Engineer: How does a small helical binder cover a surface where aromatic side chains lie among charges of both signs? That is the problem posed by this TetR family transcriptional regulator C-terminal domain-containing protein, from an unclassified Paenibacillus.

The target is: MADDKMNAMVENSSEHFKNMPSAADQIRYMFDRFRQQSLDELRKWLAFHLEFMLYAARQPELTERWNQYASKALLFMQEIMEGGIKTGEFRSDLDIAAASLLFWSVRDGLALQFMLSGEETDYKSMINEMEKKVFRYIIG

The starting minibinder, 72 residues long, is: SEEEELIRRVAAMIASYFGGDDDDDDLDEDKAERIVRRIVDSLNNDVILAFFVVSLLLSGFPELAAYILKNL

Here is the predicted structure of the unmutated complex.
């Protein structure tokens, strides 16, 4: 049930995302996903995610595996940034590692800032402002 | 154990988000727990990978989950 739905969701999303017309559209889509998650859902997920991270942190081999999978998130975004450089959407001198880290740092930082306090409208407004900052950095 | 508690917490979250909407069955915590354990089993008992993938799906990032699974 959830396993079958998970597999279908993964397959559909991967194909749709891959076929988007531009790297900029891919990044906008990810910010749209941030906006679609309610603050209440974000808080539930973040609390669970942090507990999960602390679980992994207790044993070196689990920490290593956590870091292996977490680095895929950085690589995922680096590939998008690299695509935008190739098409001329993003500045040719863009440091893709820094840009990728910036993207995820904005996501993580907003989640932490709103975990215990803040209102839905302020959260959505800050997502919009952070999206502008990220695009200003990657476009130049 | 901490692992068992985490599995139960993931199962409870899945039951909350997926229950009763898309498969005709109400997805209670017992069903969710069996599904989570199957996912862990299918990922070669890599509990960290299983929870990471599930966490990404629940946070709305199936594309990243797909990328990770494809690039193990």

Analyst: The structures and binding outcomes here are all computer predictions, not measurements. Each step is compared with the baseline, the best design so far, and its swaps carry forward only if it does better. Positions refer to the binder, while names such as Y69 refer to the target.

Engineer: What comes of I to V at position 48 and L to F at position 64?

Analyst: The isoleucine rests against L62, R65 and Y69, the leucine against A73, F76 and W104. The predicted effect is negative. No reliable bound structure emerges, so contacts cannot say which swap is responsible.

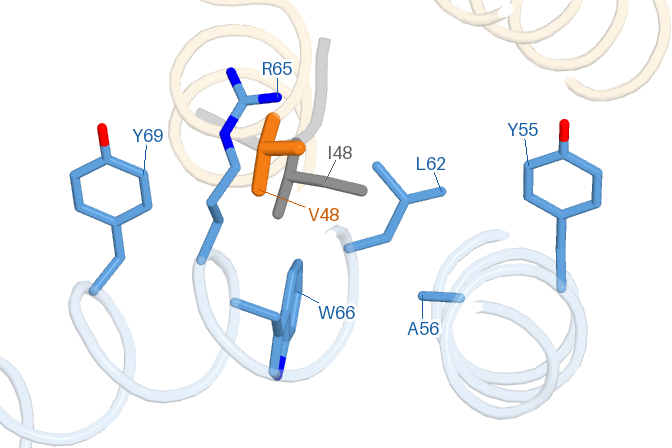
I to V at position 48 near L62, R65 and Y69, with the old side chain gray, the new one orange and target residues blue. These views use one predicted model apiece and draw its polar contacts as dashes; the text goes by what most predictions agree on, which may be fewer bonds.

Engineer: And R to Y at position 9 with I to V at position 48?

Analyst: The arginine forms a salt bridge with E51, and the isoleucine sits as before. Here the predicted effect is positive, and both swaps enter the baseline. Tyrosine hydrogen-bonds to E51 and lies against Y55, while valine touches R65, W66 and Y69. The ring may help by adding packing while keeping a polar link, though neither swap is isolated.

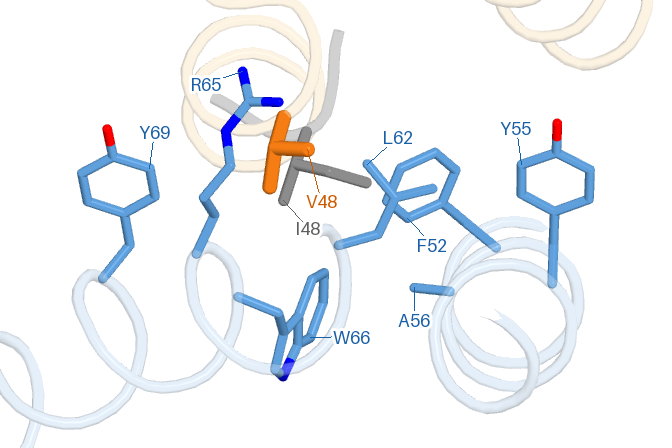
I to V at position 48, near R65, W66 and Y69.

Engineer: What about E to P at position 63 and A to R at position 66?

Analyst: The glutamate touches S13 and F17, hydrogen-bonds to Y29 and pairs with R33; the alanine grazes V10 and S14. The predicted effect is negative. Proline keeps the packing but loses both polar links, which may outweigh arginine's new salt bridge to E11. Arginine also lands near the like-charged K18.

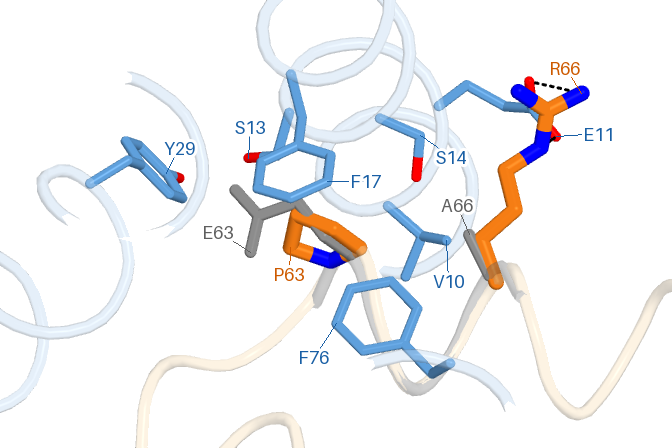
E to P at position 63 and A to R at position 66, near E11, F17 and Y29.

Engineer: Take R to E at position 38, S to Y at 59, Y to I at 67 and K to H at 70.

Analyst: The arginine brushes A2 and D3, and the serine touches W45. The tyrosine contacts K72, L75 and F76 and hydrogen-bonds to E79; the lysine bonds to S14, near K18. The predicted effect is strongly negative, with no dependable placement. Crowding at 59 or losing the ring at 67 could contribute.

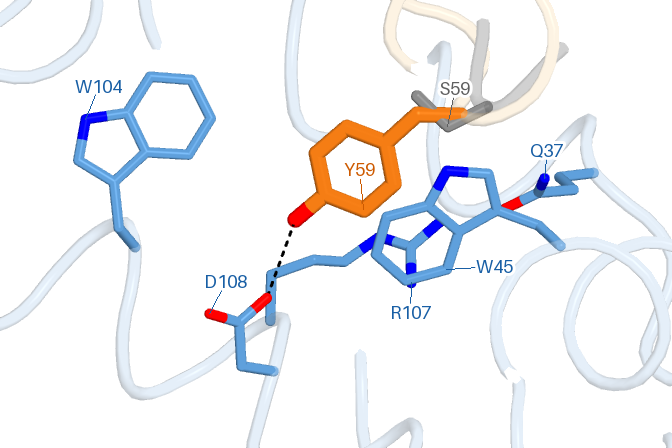
S to Y at position 59, near Q37, W45 and R107.

Engineer: How about V to I at position 48 and L to Q at position 64?

Analyst: The valine meets R65, W66 and Y69, the leucine A73, F76 and W104. This step has a negative predicted effect. Isoleucine reaches further, but the tyrosine at 9 loses its E51 hydrogen bond and Y55 packing. Glutamine bonds to the A73 backbone, yet its polar amide may suit those aromatic neighbours poorly.

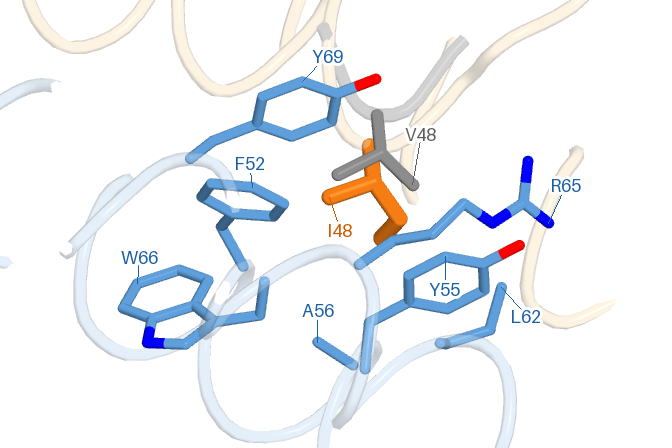
V to I at position 48, near F52, Y55 and L62.

Engineer: Consider V to Y at position 10, Y to Q at 17, F to W at 18 and L to I at 49.

Analyst: The valine touches F52, and the tyrosine A47, F48 and E51. The phenylalanine covers K44, W45 and F48, and the leucine Y69. A large negative effect is predicted, without a trustworthy complex. Reshaping so much of the binder's first helix may spoil its fit.

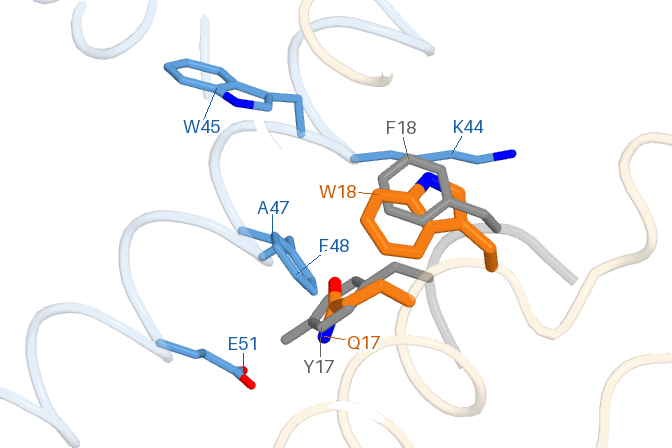
Y to Q at position 17 and F to W at position 18, near W45, F48 and E51.

Engineer: And L to F at position 49 with G to S at position 60?

Analyst: The leucine leans on Y69, and the glycine makes a backbone hydrogen bond with R33. The predicted effect is strongly negative, and the binding geometry is uncertain. The loop may need glycine's flexibility, or phenylalanine may be too bulky.

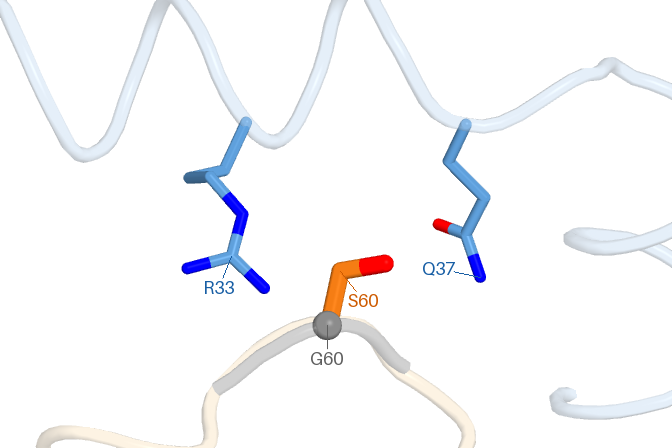
G to S at position 60, near R33 and Q37.

Engineer: What do L to W at position 6 and F to Q at position 18 do?

Analyst: The leucine contacts F52, Y55 and L62, the phenylalanine K44, W45 and F48. Their replacement has a negative predicted effect. Tryptophan keeps F52 and Y55 but misses L62, and glutamine finds no lasting partner. Lost hydrophobic contact is the likely cost.

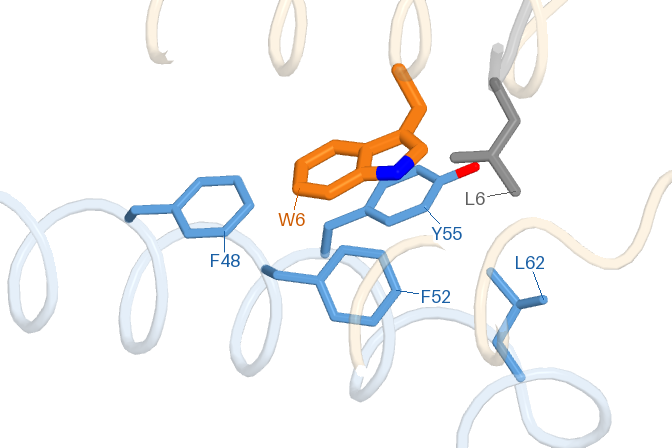
L to W at position 6, near F52, Y55 and L62.

Engineer: What about D to P at position 46 and L to Y at position 58?

Analyst: The aspartate pairs with R65 and hydrogen-bonds to Y69; the leucine touches F48 and has a backbone bond with Q37. The predicted effect is negative and large. No clear bound arrangement appears, so crowding by tyrosine or loop strain from proline is only a guess.

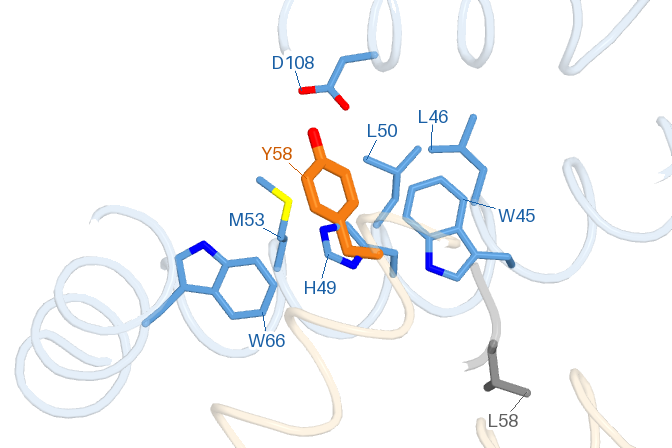
L to Y at position 58, overlaid on the baseline's pose, near W45, H49 and W66.

Engineer: Take F to T at position 18 and A to T at position 66.

Analyst: The phenylalanine lies across K44, W45 and F48, while the alanine skims V10 and S14. The predicted effect is strongly negative. Threonine at 66 bonds to the V10 backbone, but position 18 disengages, and the neighbouring tyrosine leaves A47, F48 and E51. The phenylalanine may help seat this end of the helix.

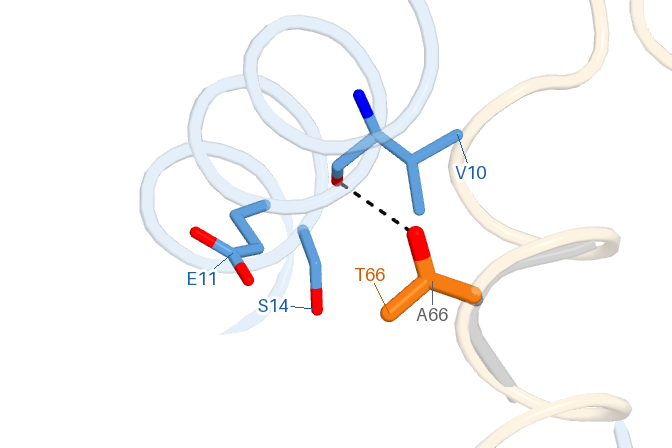
A to T at position 66, near V10, E11 and S14.

Engineer: How about S to D at position 55 and K to E at position 70?

Analyst: The serine hydrogen-bonds to W45 and H49; the lysine bonds to S14, close to K18. The predicted effect is positive, so both swaps stay. Aspartate retains serine's bonds and adds packing against F48, H49 and W66. Glutamate keeps S14 and pairs with K18, plausibly turning repulsion into attraction.

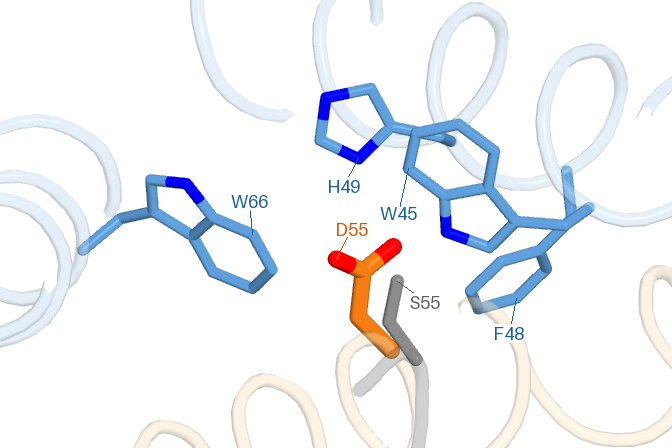
S to D at position 55, near W45, H49 and W66.

Engineer: Consider A to S at position 12, I to L at 14, L to A at 49 and I to L at 68.

Analyst: Position 12 has no stable contact, while the others touch F48, Y69 and K72, respectively. Together, the swaps have a negative predicted effect. Both new leucines keep those partners, and 68 adds Y69. However, alanine at 49 scarcely reaches Y69 and the valine at 48 loses it, so looser packing there may matter.

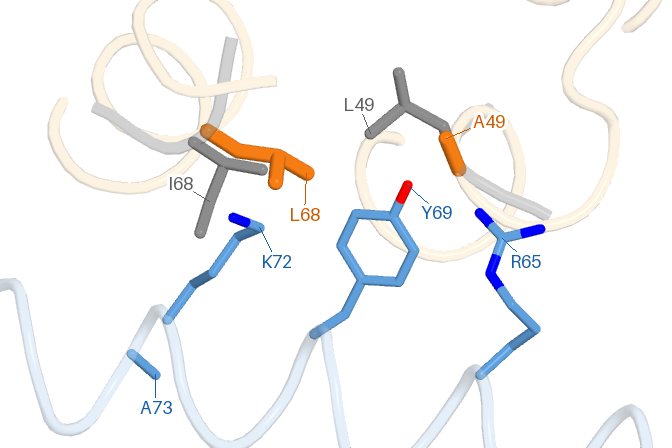
I to L at position 68 and L to A at position 49, near Y69 and K72.

Engineer: And F to W at position 18, Y to V at 67 and E to D at 70?

Analyst: The phenylalanine meets K44 and W45, the tyrosine K72, F76 and E79, and the glutamate S14 and K18. The predicted effect is strongly negative. Tryptophan adds contacts and aspartate preserves them, but valine retains only F76. That makes position 67 the likeliest cause, though unproven.

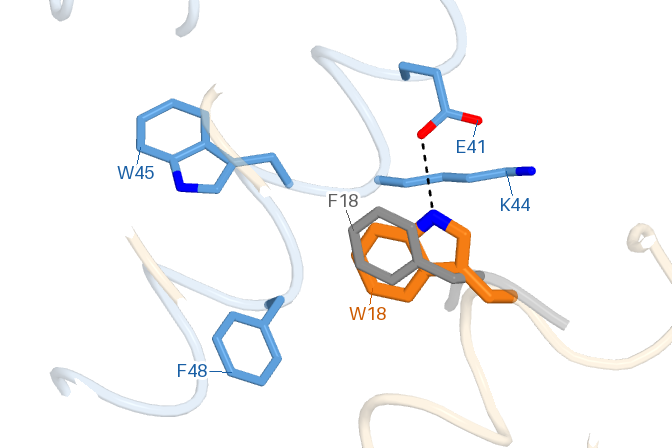
F to W at position 18, near E41, K44, W45 and F48.

Engineer: What comes of D to M at position 46, F to Y at 61 and I to G at 68?

Analyst: The aspartate links to R65 and Y69, and the isoleucine touches K72. The phenylalanine sits among M30, R33, F34, W104 and R107. A strongly negative effect is predicted, with no reliable complex to inspect. Glycine may destabilize the binder's fourth helix.

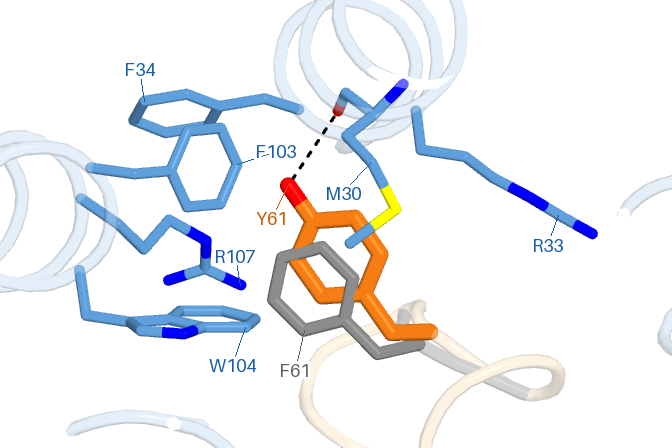
F to Y at position 61, near F34, W104 and R107.

Engineer: Take M to I at position 13, S to K at 16, D to Y at 24 and F to E at 61.

Analyst: The methionine touches F48, E51 and F52, the phenylalanine sits as just described, and the others lack steady partners. The predicted effect is positive, making this the baseline. Isoleucine keeps methionine's contacts, and tyrosine stays unengaged. Lysine pairs with E51, while glutamate pairs with R107 and rests on W104. These salt bridges may repay the lost aromatic packing.

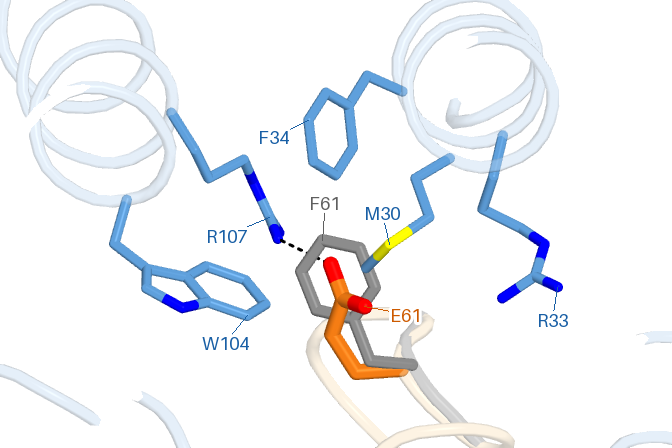
F to E at position 61, near R33, W104 and R107.

Engineer: What about E to L at position 3 and Y to D at position 9?

Analyst: The glutamate just reaches R65; the tyrosine lies on Y55 and bonds to the E51 backbone. The predicted effect is large and negative. Leucine makes no lasting contact. Aspartate hydrogen-bonds to Y55, but replacing a ring with a negative charge near E51 may be costly.

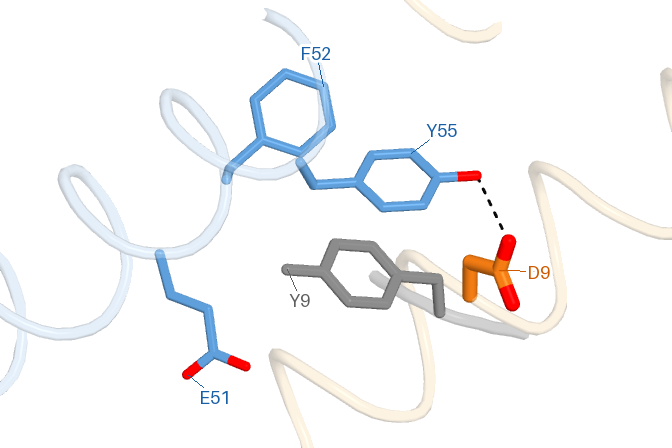
Y to D at position 9, near E51, F52 and Y55.

Engineer: And L to I at position 27, R to K at 34 and V to P at 47?

Analyst: The valine grazes R65, and the others have no steady contact. The predicted effect is strongly negative. The replacements are similarly detached, and small packing shifts elsewhere do not explain the result.

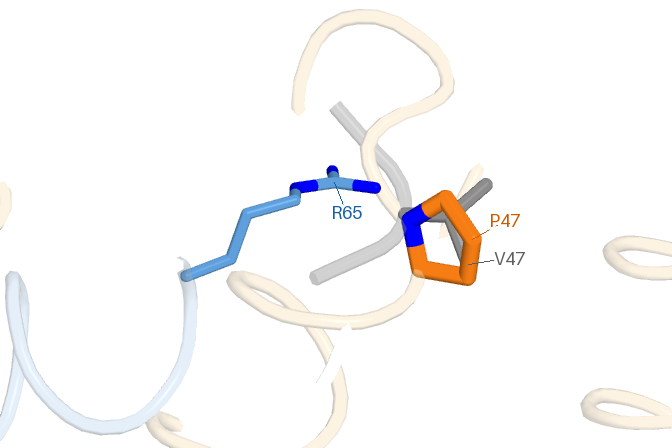
V to P at position 47, near R65.

Engineer: Consider D to W at position 25, D to N at 46 and L to A at 49.

Analyst: Position 25 has no regular partner, 46 links to R65 and Y69, and 49 touches Y69. The predicted effect is positive, and all three join the baseline. Tryptophan settles against M6 and M9, asparagine keeps the Y69 hydrogen bond without the salt bridge, and alanine still meets Y69. Binder positions 23 and 24 also engage K44 and K5, suggesting a benefit from recruiting that loop.

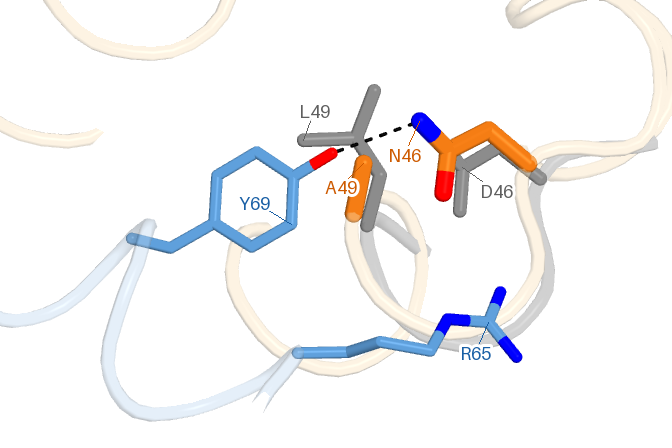
D to N at position 46 and L to A at position 49, near R65 and Y69.

Engineer: How about S to K at position 42 and L to F at position 64?

Analyst: The serine has no steady contact, and the leucine nestles against A73, F76 and W104. The predicted effect is negative. Lysine stays unengaged, while phenylalanine adds K72 as the tyrosine at 67 loses it. The larger ring may disturb its neighbour.

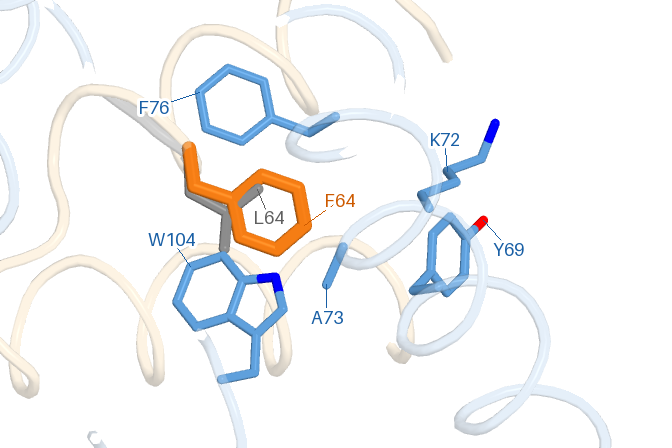
L to F at position 64, near K72, F76 and W104.

Engineer: Which design comes out best?

Analyst: The baseline that gains tryptophan at 25, which is predicted to bind far better than the start and has a confidently modelled interface: SEEEELIRYVAAIIAKYFGGDDDYWDLDEDKAERIVRRIVDSLNNNVVAAFFVVDLLLSGEPELAAYILENL

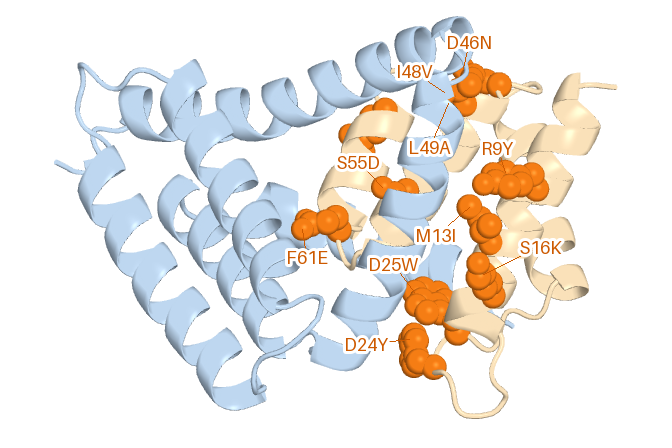
The whole final complex, with the target pale blue, the binder pale orange and side chains that differ from the start as orange spheres.

Engineer: So what does this target want from a binder?

Analyst: The predictions favor hydrophobic cover over its aromatic surface: rings at 9, 17 and 18 against Y55, F48 and W45, aliphatic residues at 6, 10, 13 and 58, and valine at 48 with phenylalanine at 52 beside W66 and Y69. They also favor leucine at 64 and tyrosine at 67 around F76, and tryptophan at 25 against the target's methionines.

Around that packing, they favor matched polar groups: lysine at 16 for E51, aspartate at 55 for W45 and H49, and glutamates at 61, 63 and 70 for R107, R33 and K18.

Because swaps come in groups, individual preferences remain inferences. With that caution, the predictions argue against losing the rings at 9, 18 or 67, putting a bulkier or polar residue at 64, crowding positions 58 to 60, and placing proline at 46, 47 or 63.